# Reading the interface between a minibinder and LktC

The starting design is an 89-residue minibinder that rests its first and third helices against its target and drapes a C-terminal tail over the neighbouring strands. That target is the leukotoxin-activating lysine-acyltransferase LktC from Mannheimia haemolytica serotype A1. All structures and binding changes here are computed, with none measured at the bench.

Target sequence: MNQSYFNLLGNITWLWMNSSLHKEWSCELLARNVIPAIENEQYMLLIDNGIPIAYCSWADLNLETEVKYIKDINSLTPEEWQSGDRRWIIDWVAPFGHSQLLYKKMCQKYPDMIVRSIRFYPKQKELGKIAYFKGGKLDKKTAKKRFDTYQEELATALKNEFNFIKK

Starting binder: SEEEEFKAKRKDAKKFFITLGRTFQNVKGPKQKKAIKKFNKLKKKAKAILDDDDADWDDLDEAKDLLFEMLEIILKIILAPPEFSDFDN

Backbone model:
């Protein structure tokens, strides 16, 4: 790790400190959620005049790891962030109102991708509901079909995981 | 022994119960009030059986049936047609 790595960590940590969601999270959660993103280069950081304004990170999962993630969002090892091609947003931090800019930049960078996220509901202070996003050039019908396939595979894998209990 | 086997199977069912609760929180939406009510009713019934020191094999089978009903609620949510979102909404 070099000085550039610690500068990135500092920028992202500063955004966390200014986020109502993240500011009370432990250093262990910071390490678990941010270090793999930096090391794997699976993040986007927006800087305006030397000041961090927005950050997101993602993991690309295989089916087995995806099942693990929806059961426990804190379960991923750093290596599992690169286990496959099923993309999930892990973290989204835009405490100064730049969420739409970050979204636009991500859609431009990955124009043909589909992405899912477990959505946080600030008023309830809880996680829930799978959110679906697509890149800027992918049509909605094609994206929906690809999501339907992913969700069917996820549901089947989850069901199969528990069938052994009856046996 | 049979007592040791029962305790092991109940422990497995308790792990399943915990996993189902966590998974549901990650996939349910706040506006799915009917699914939330049904899931919580099943969860309360299953927890009561799994925490009963006097439970027998028939009780454990009933608890497992309740756990699979909870799983079916989760699977129905996962299989619901996707609706596109933005990150500010």
């Amino acid at each position: 790790m070099n000085q550039s790595y610690f500068n990135l960590l500092g920028n992202i940590t500063w955004l966390w400190m200014n986020s109502s969601l993240h500011k009370e999270w432990s250093c262990e959660l910071l390490a678990r959620n941010v270090i793999p993103a930096i090391e794997n280069e699976q993040y986007m950081l927006l800087i305006d005049n030397g000041i961090p304004i927005a950050y997101c990170s993602w993991a690309d999962l295989n089916l087995e790891t995806e099942v693990k993630y929806i059961k426990d969002i804190n379960s991923l090892t750093p290596e599992e962030w690169q286990s496959g091609d099923r993309r999930w947003i892990i973290d989204w931090v835009a405490p100064f109102g730049h969420s739409q800019l970050l979204y636009k930049k991500m859609c431009q960078k990955y124009p043909d991708m589909i992405v899912r996220s477990i959505r946080f509901y600030p008023k309830q202070k809880e996680l829930g509901k799978i959110a679906y996003f697509k890149g800027g050039k992918l049509d909605k019908k094609t994206a929906k079909k690809r999501f339907d396939t992913y969700q069917e595979e996820l549901a089947t894998a989850l069901k199969n995981e528990f069938n052994f209990i009856k046996k | 022994s049979e007592e040791e086997e029962f305790k092991a199977k109940r422990k497995d069912a308790k792990k399943f119960f915990i996993t189902l609760g966590r998974t549901f929180q990650n996939v349910k939406g706040p506006k799915q009030k009917k699914a939330i009510k049904k899931f919580n009713k099943l969860k309360k019934k299953a927890k009561a059986i799994l925490d009963d020191d006097d439970a027998d094999w028939d009780d454990l089978d009933e608890a497992k049936d309740l756990l699979f009903e909870m799983l079916e609620i989760i699977l129905k949510i996962i299989l619901a047609p996707p609706e596109f979102s933005d990150f500010d909404n």

The binder's first helix touches target K71, D72 and F162, and ends beside target E126 and K129. Its third helix lays L71, L75 and I78 along the target helix carrying A155 and L158. In the tail, F84 meets target Y132 and F147, while F87 meets target W92, Y103 and F133.

## The tip of the first helix and the end of the tail

What does Q25H do, where the glutamine only grazes target E126, L127 and G128? Predicted affinity is about the same, so the start remains the running best. Histidine skims that loop just as lightly.

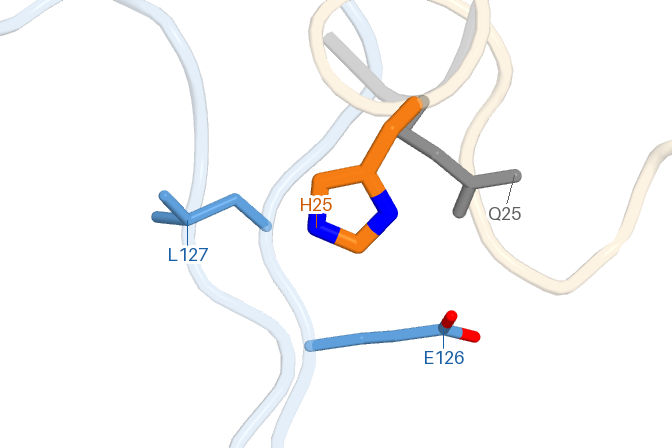
Q25H near target E126 and L127, with the old side chain gray, the new one orange and target residues blue. Only one of the repeated predictions is pictured each time, with dashes for its possible hydrogen bonds; the text counts only contacts that most of the models share.

Does D88G matter, removing a tail side chain that brushes target Q100? The mutant is a comparable predicted binder and is set aside. Glycine also brushes target Q100, suggesting the aspartate contributes little here.

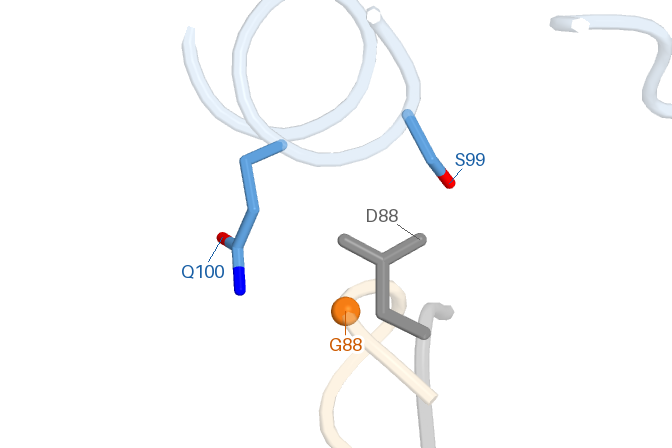
D88G beside target S99 and Q100.

What about N89W, at a terminal asparagine with no consistent contact? This is a better predicted binder and becomes the running best. Tryptophan lies against target W92, S117 and R119, and binder D88 gains a salt bridge to target R119. The broad ring probably gives a loose end somewhere to settle.

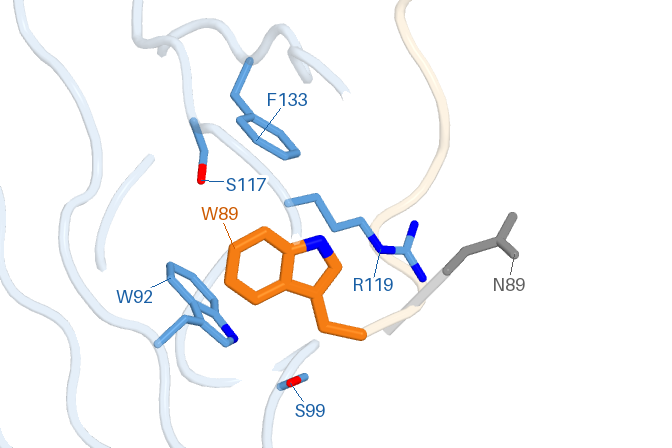
N89W among target W92, S117 and R119, with the old binder laid onto the new pose.

## Around the target's C-terminus and the binder's tail

How do F16Q, F68E and D88I fare together? Binder F16 touches target F162 and I165, F68 touches target F162 and K166, and D88 pairs with target R119. Predicted affinity is higher, and all three carry forward.

Q16 keeps target F162 and hydrogen-bonds to the backbone of target N163, E68 meets target F164, and I88 gives up the salt bridge. Binder E5 and W57 also reach target K167. Removing two bulky rings may let the target's C-terminus lie differently along the helices, though no single mutation can take the credit.

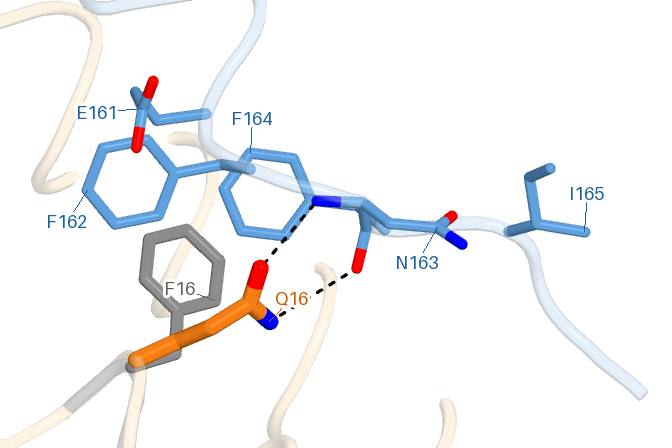
F16Q beside target F162, N163 and F164.

What happens with P82V, where proline rests on target Y132, K144 and F147? Predicted binding hardly moves, and proline stays. Valine retains both aromatic partners, so a small nonpolar side chain may be enough.

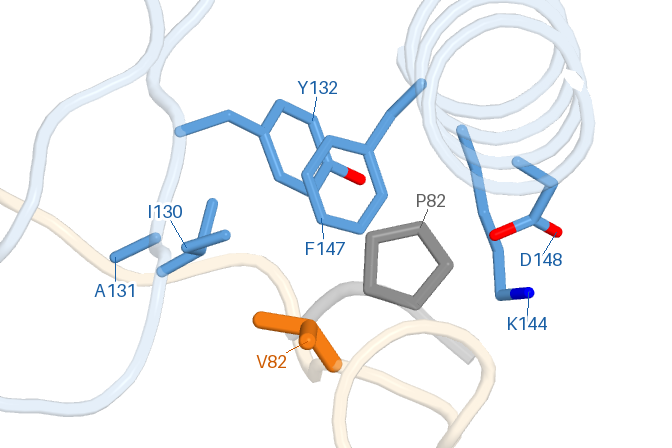
P82V near target Y132, K144 and F147.

Does D61N matter, neutralizing an aspartate that touches target K166 and hydrogen-bonds to the backbone of target K167? Predicted affinity holds level, leaving the running best alone. Asparagine makes the same contacts, which apparently need no negative charge.

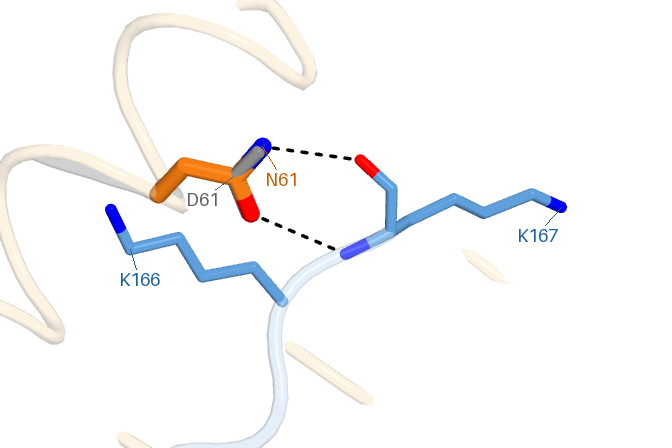
D61N beside target K166 and K167.

What if that same D61N comes with S85D and F87P? Binder S85 grazes target R119 and Y132, while F87 sits among target W92, Y103 and F133. The mutant is a similar predicted binder and is not kept. D85 forms salt bridges with target R119 and K129, but P87 holds only target Y103, so a gain may be cancelling a loss.

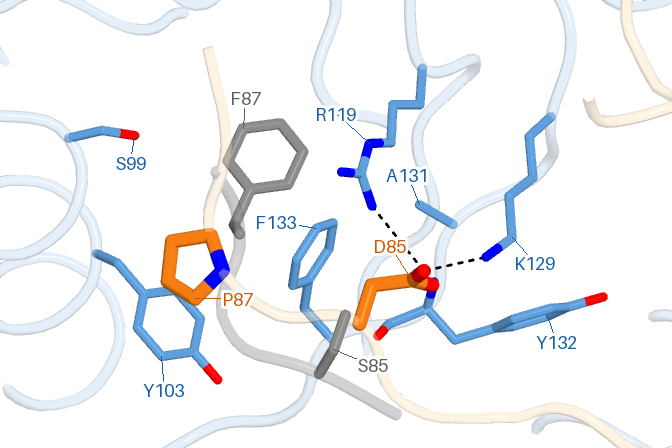
S85D and F87P with target Y103, R119, K129 and F133.

And S85D with E68S and W89N, replacing that loosely held serine along with residues that touch target F164, W92 and R119? Again predicted affinity is about even, and nothing carries forward. S68 still meets target F164 and D85 makes both salt bridges, while N89 has only glancing contacts. This could be another trade.

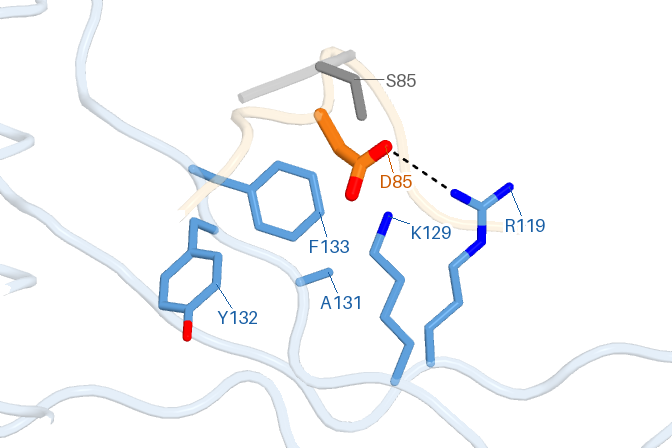
S85D near target R119, K129 and Y132.

## The third helix and the flanking loops

What does L71Y do to a leucine surrounded by target L158, K159, F162 and F164? The mutant is a poorer predicted binder, so leucine stays. Tyrosine has the same neighbours, but binder K64 loses target F164, and contacts shift as far away as binder K28 and P30. A larger, more polar side chain may fit this hydrophobic site awkwardly.

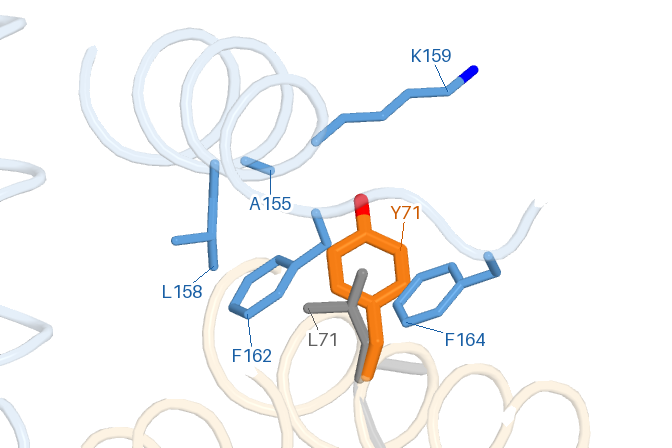
L71Y among target L158, K159, F162 and F164.

How about K28A, L79K and S85D? Binder K28 forms a salt bridge with target E126, L79 touches target E152 and A155, and S85 skims the target's strands. Predicted affinity is slightly higher, making this the running best.

A28 makes a backbone hydrogen bond with target G128, and K79 keeps the leucine's partners. D85 pairs with target R119 and bonds to the backbone of target Y132. That charge pairing plausibly helps, but S85D is never tested alone and its earlier combinations bring no net gain.

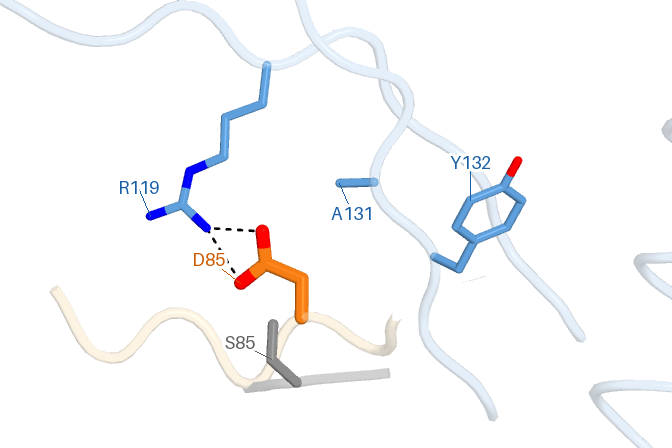
S85D with target R119, A131 and Y132.

What follows from P30K, I88G and W89N? Binder P30 touches target Y121 and Q124, I88 has no steady partner, and W89 leans on target R119. Predicted binding is much the same, and the running best stands. K30 and G88 make only faint contact, while N89 hydrogen-bonds to target Q100, perhaps making up for the missing ring.

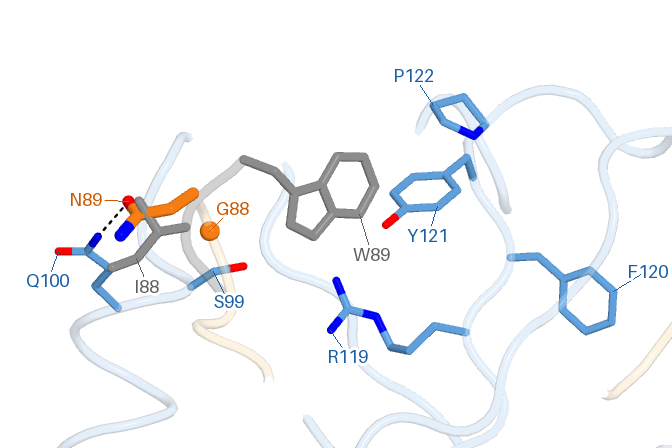
W89N and I88G near target S99, Q100 and R119.

What about enlarging three residues with G29H, P30F and D61E? Binder G29 bonds to the backbone of target G128, P30 meets target Y121 and Q124, and D61 meets target K166 and K167. The result is an equivalent predicted binder, which is not adopted. Those contacts survive and H29 adds target Y121 and K129, but losses near the target's C-terminus may offset this.

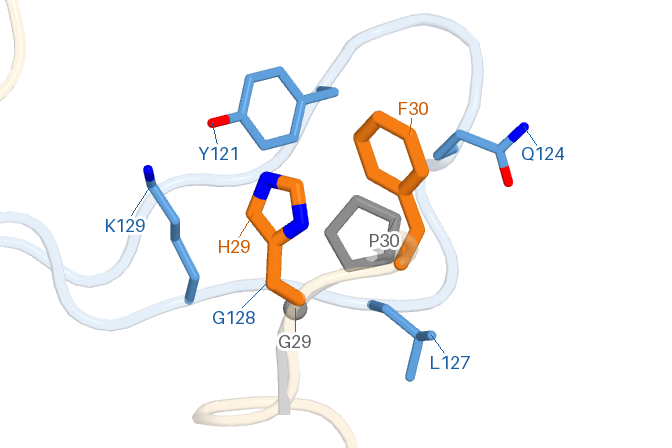
P30F and G29H beside target Y121, Q124 and K129.

How do T23I, D86S and F87P fare? Binder T23 touches target I70, D86 brushes target Q100, and F87 occupies its aromatic patch. Predicted affinity barely changes, so none is kept. I23 extends to target K71, L158 and F162, and the backbone of S86 bonds to target R119, while P87 loses target W92 and F133. The new contacts might compensate for the lost ring.

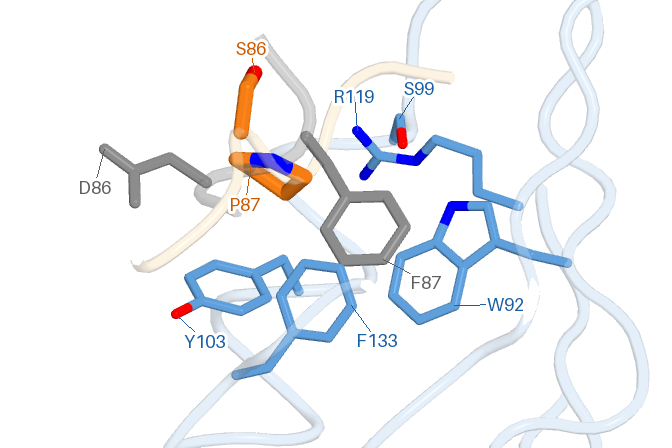
F87P and D86S with target W92, Y103, R119 and F133.

What do Q16Y, L71K and K79H do together? Binder Q16 engages target F162 and N163, L71 fills the site between target L158 and F164, and K79 touches target E152 and A155. Predicted affinity is far lower, and the mutant is dropped.

K71 keeps target F162 and hydrogen-bonds to target N163, but loses target L158, K159 and F164. Y16 gives up the glutamine's hydrogen bond, while H79 keeps its neighbours. A charge in the hydrophobic site is the likeliest cause, given this position's sensitivity to L71Y, although the other mutations may contribute.

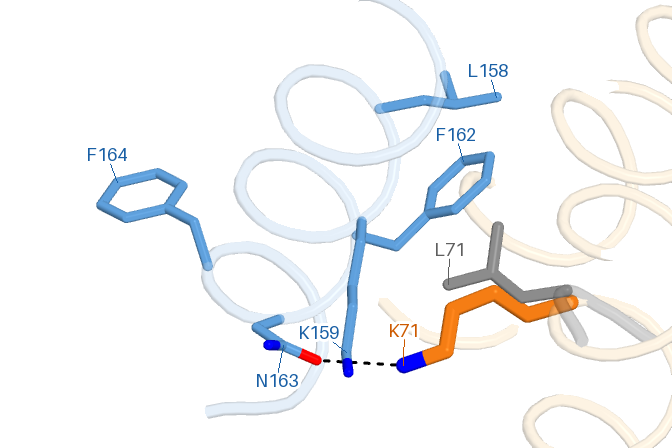
L71K near target L158, F162, N163 and F164.

## The turn after the first helix

What comes of A28K, G29F and P30K? Binder A28 and G29 bond to the backbone of target G128, and P30 rests on target Y121 and Q124. This is neither a better nor a poorer predicted binder, and it is left behind. K28 regains the salt bridge to target E126, and F29 covers target Y121 as K30 lets go. The turn seems to have several comparable arrangements.

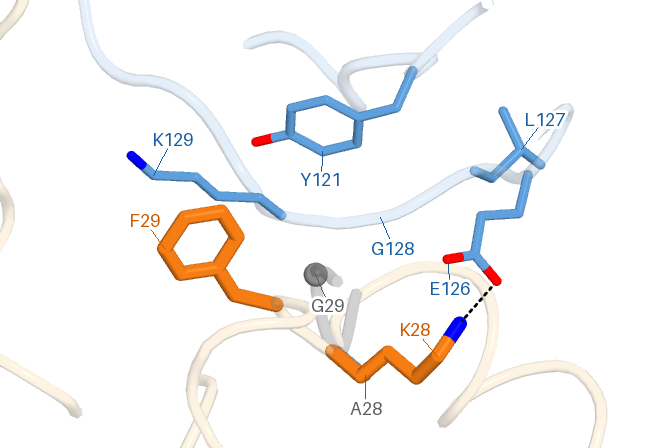
A28K and G29F beside target Y121, E126 and K129.

And N26S and V27K, again with P30K? Binder N26 bonds to the backbone of target I70 and touches target I118, while V27 meets target I130. Predicted affinity stays level, with no change to the running best. K27 takes over the asparagine's partners and S26 bonds to backbone at target K125, E126 and K129, a handover that may explain the tie.

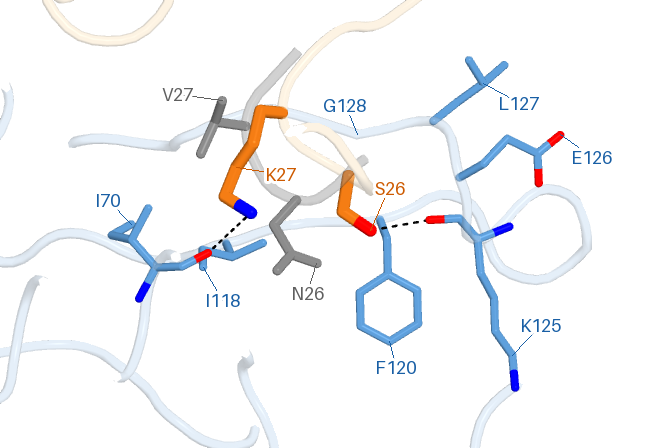
N26S and V27K with target I70, I118, K125 and E126.

## Along the target helix

What does L75Y do, where leucine lies against target A155, L158 and K159? The mutant is a similar predicted binder, and leucine remains. Tyrosine loses target L158 but keeps the other two, and binder K79 gains a salt bridge to target E152. There appears to be more room for a ring here than at binder position 71.

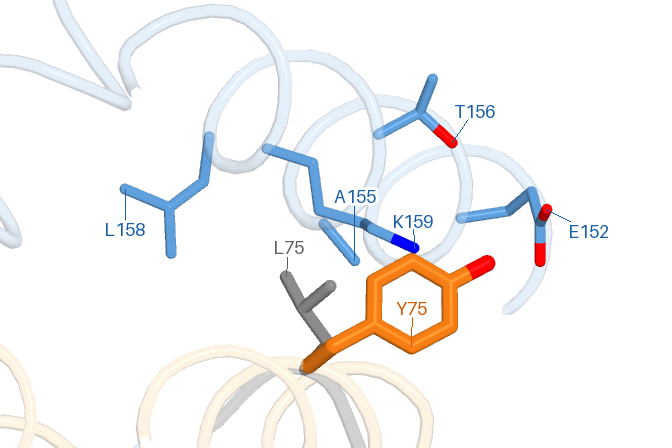
L75Y alongside target E152, A155, L158 and K159.

## What LktC wants from a binder

The best design overall carries F16Q, K28A, F68E, L79K, S85D, D88I and N89W. It is a far better predicted binder than the start, and its interface is modelled with confidence.

Final binder: SEEEEFKAKRKDAKKQFITLGRTFQNVAGPKQKKAIKKFNKLKKKAKAILDDDDADWDDLDEAKDLLEEMLEIILKIIKAPPEFDDFIW

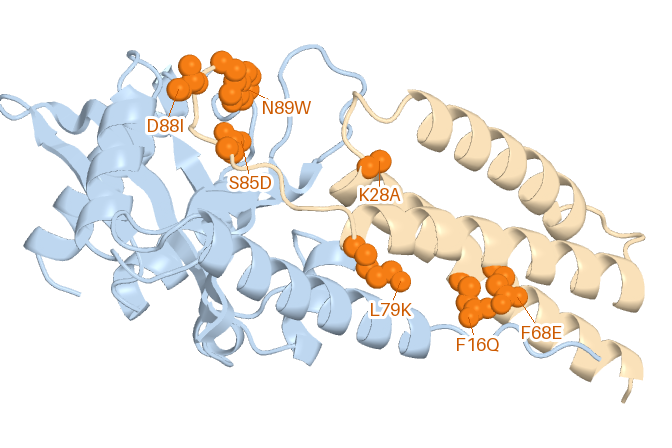
The final complex, with the target pale blue, the binder pale orange and side chains that differ from the start as orange spheres.

The predictions favor a hydrophobic stripe on the third helix: leucine at 71 against target L158, F162 and F164, continued by L75 and I78. Nearby, they favor polar Q16 and E68 over phenylalanines, at least together with D88I, and acidic residues line up with target K166 and K167.

In the tail, the favored design sets F84 and F87 against aromatic patches and D85 against target R119. Tryptophan at 89 raises predicted affinity on its own, though both it and F87 can be replaced when other mutations come along. Binder positions 25 to 30 rely heavily on backbone bonds and accept varied side chains.

The predictions argue mainly against a bulky polar ring, and probably a charge, at binder position 71. They also give little reason to enlarge the turn, where extra contacts bring no higher predicted affinity.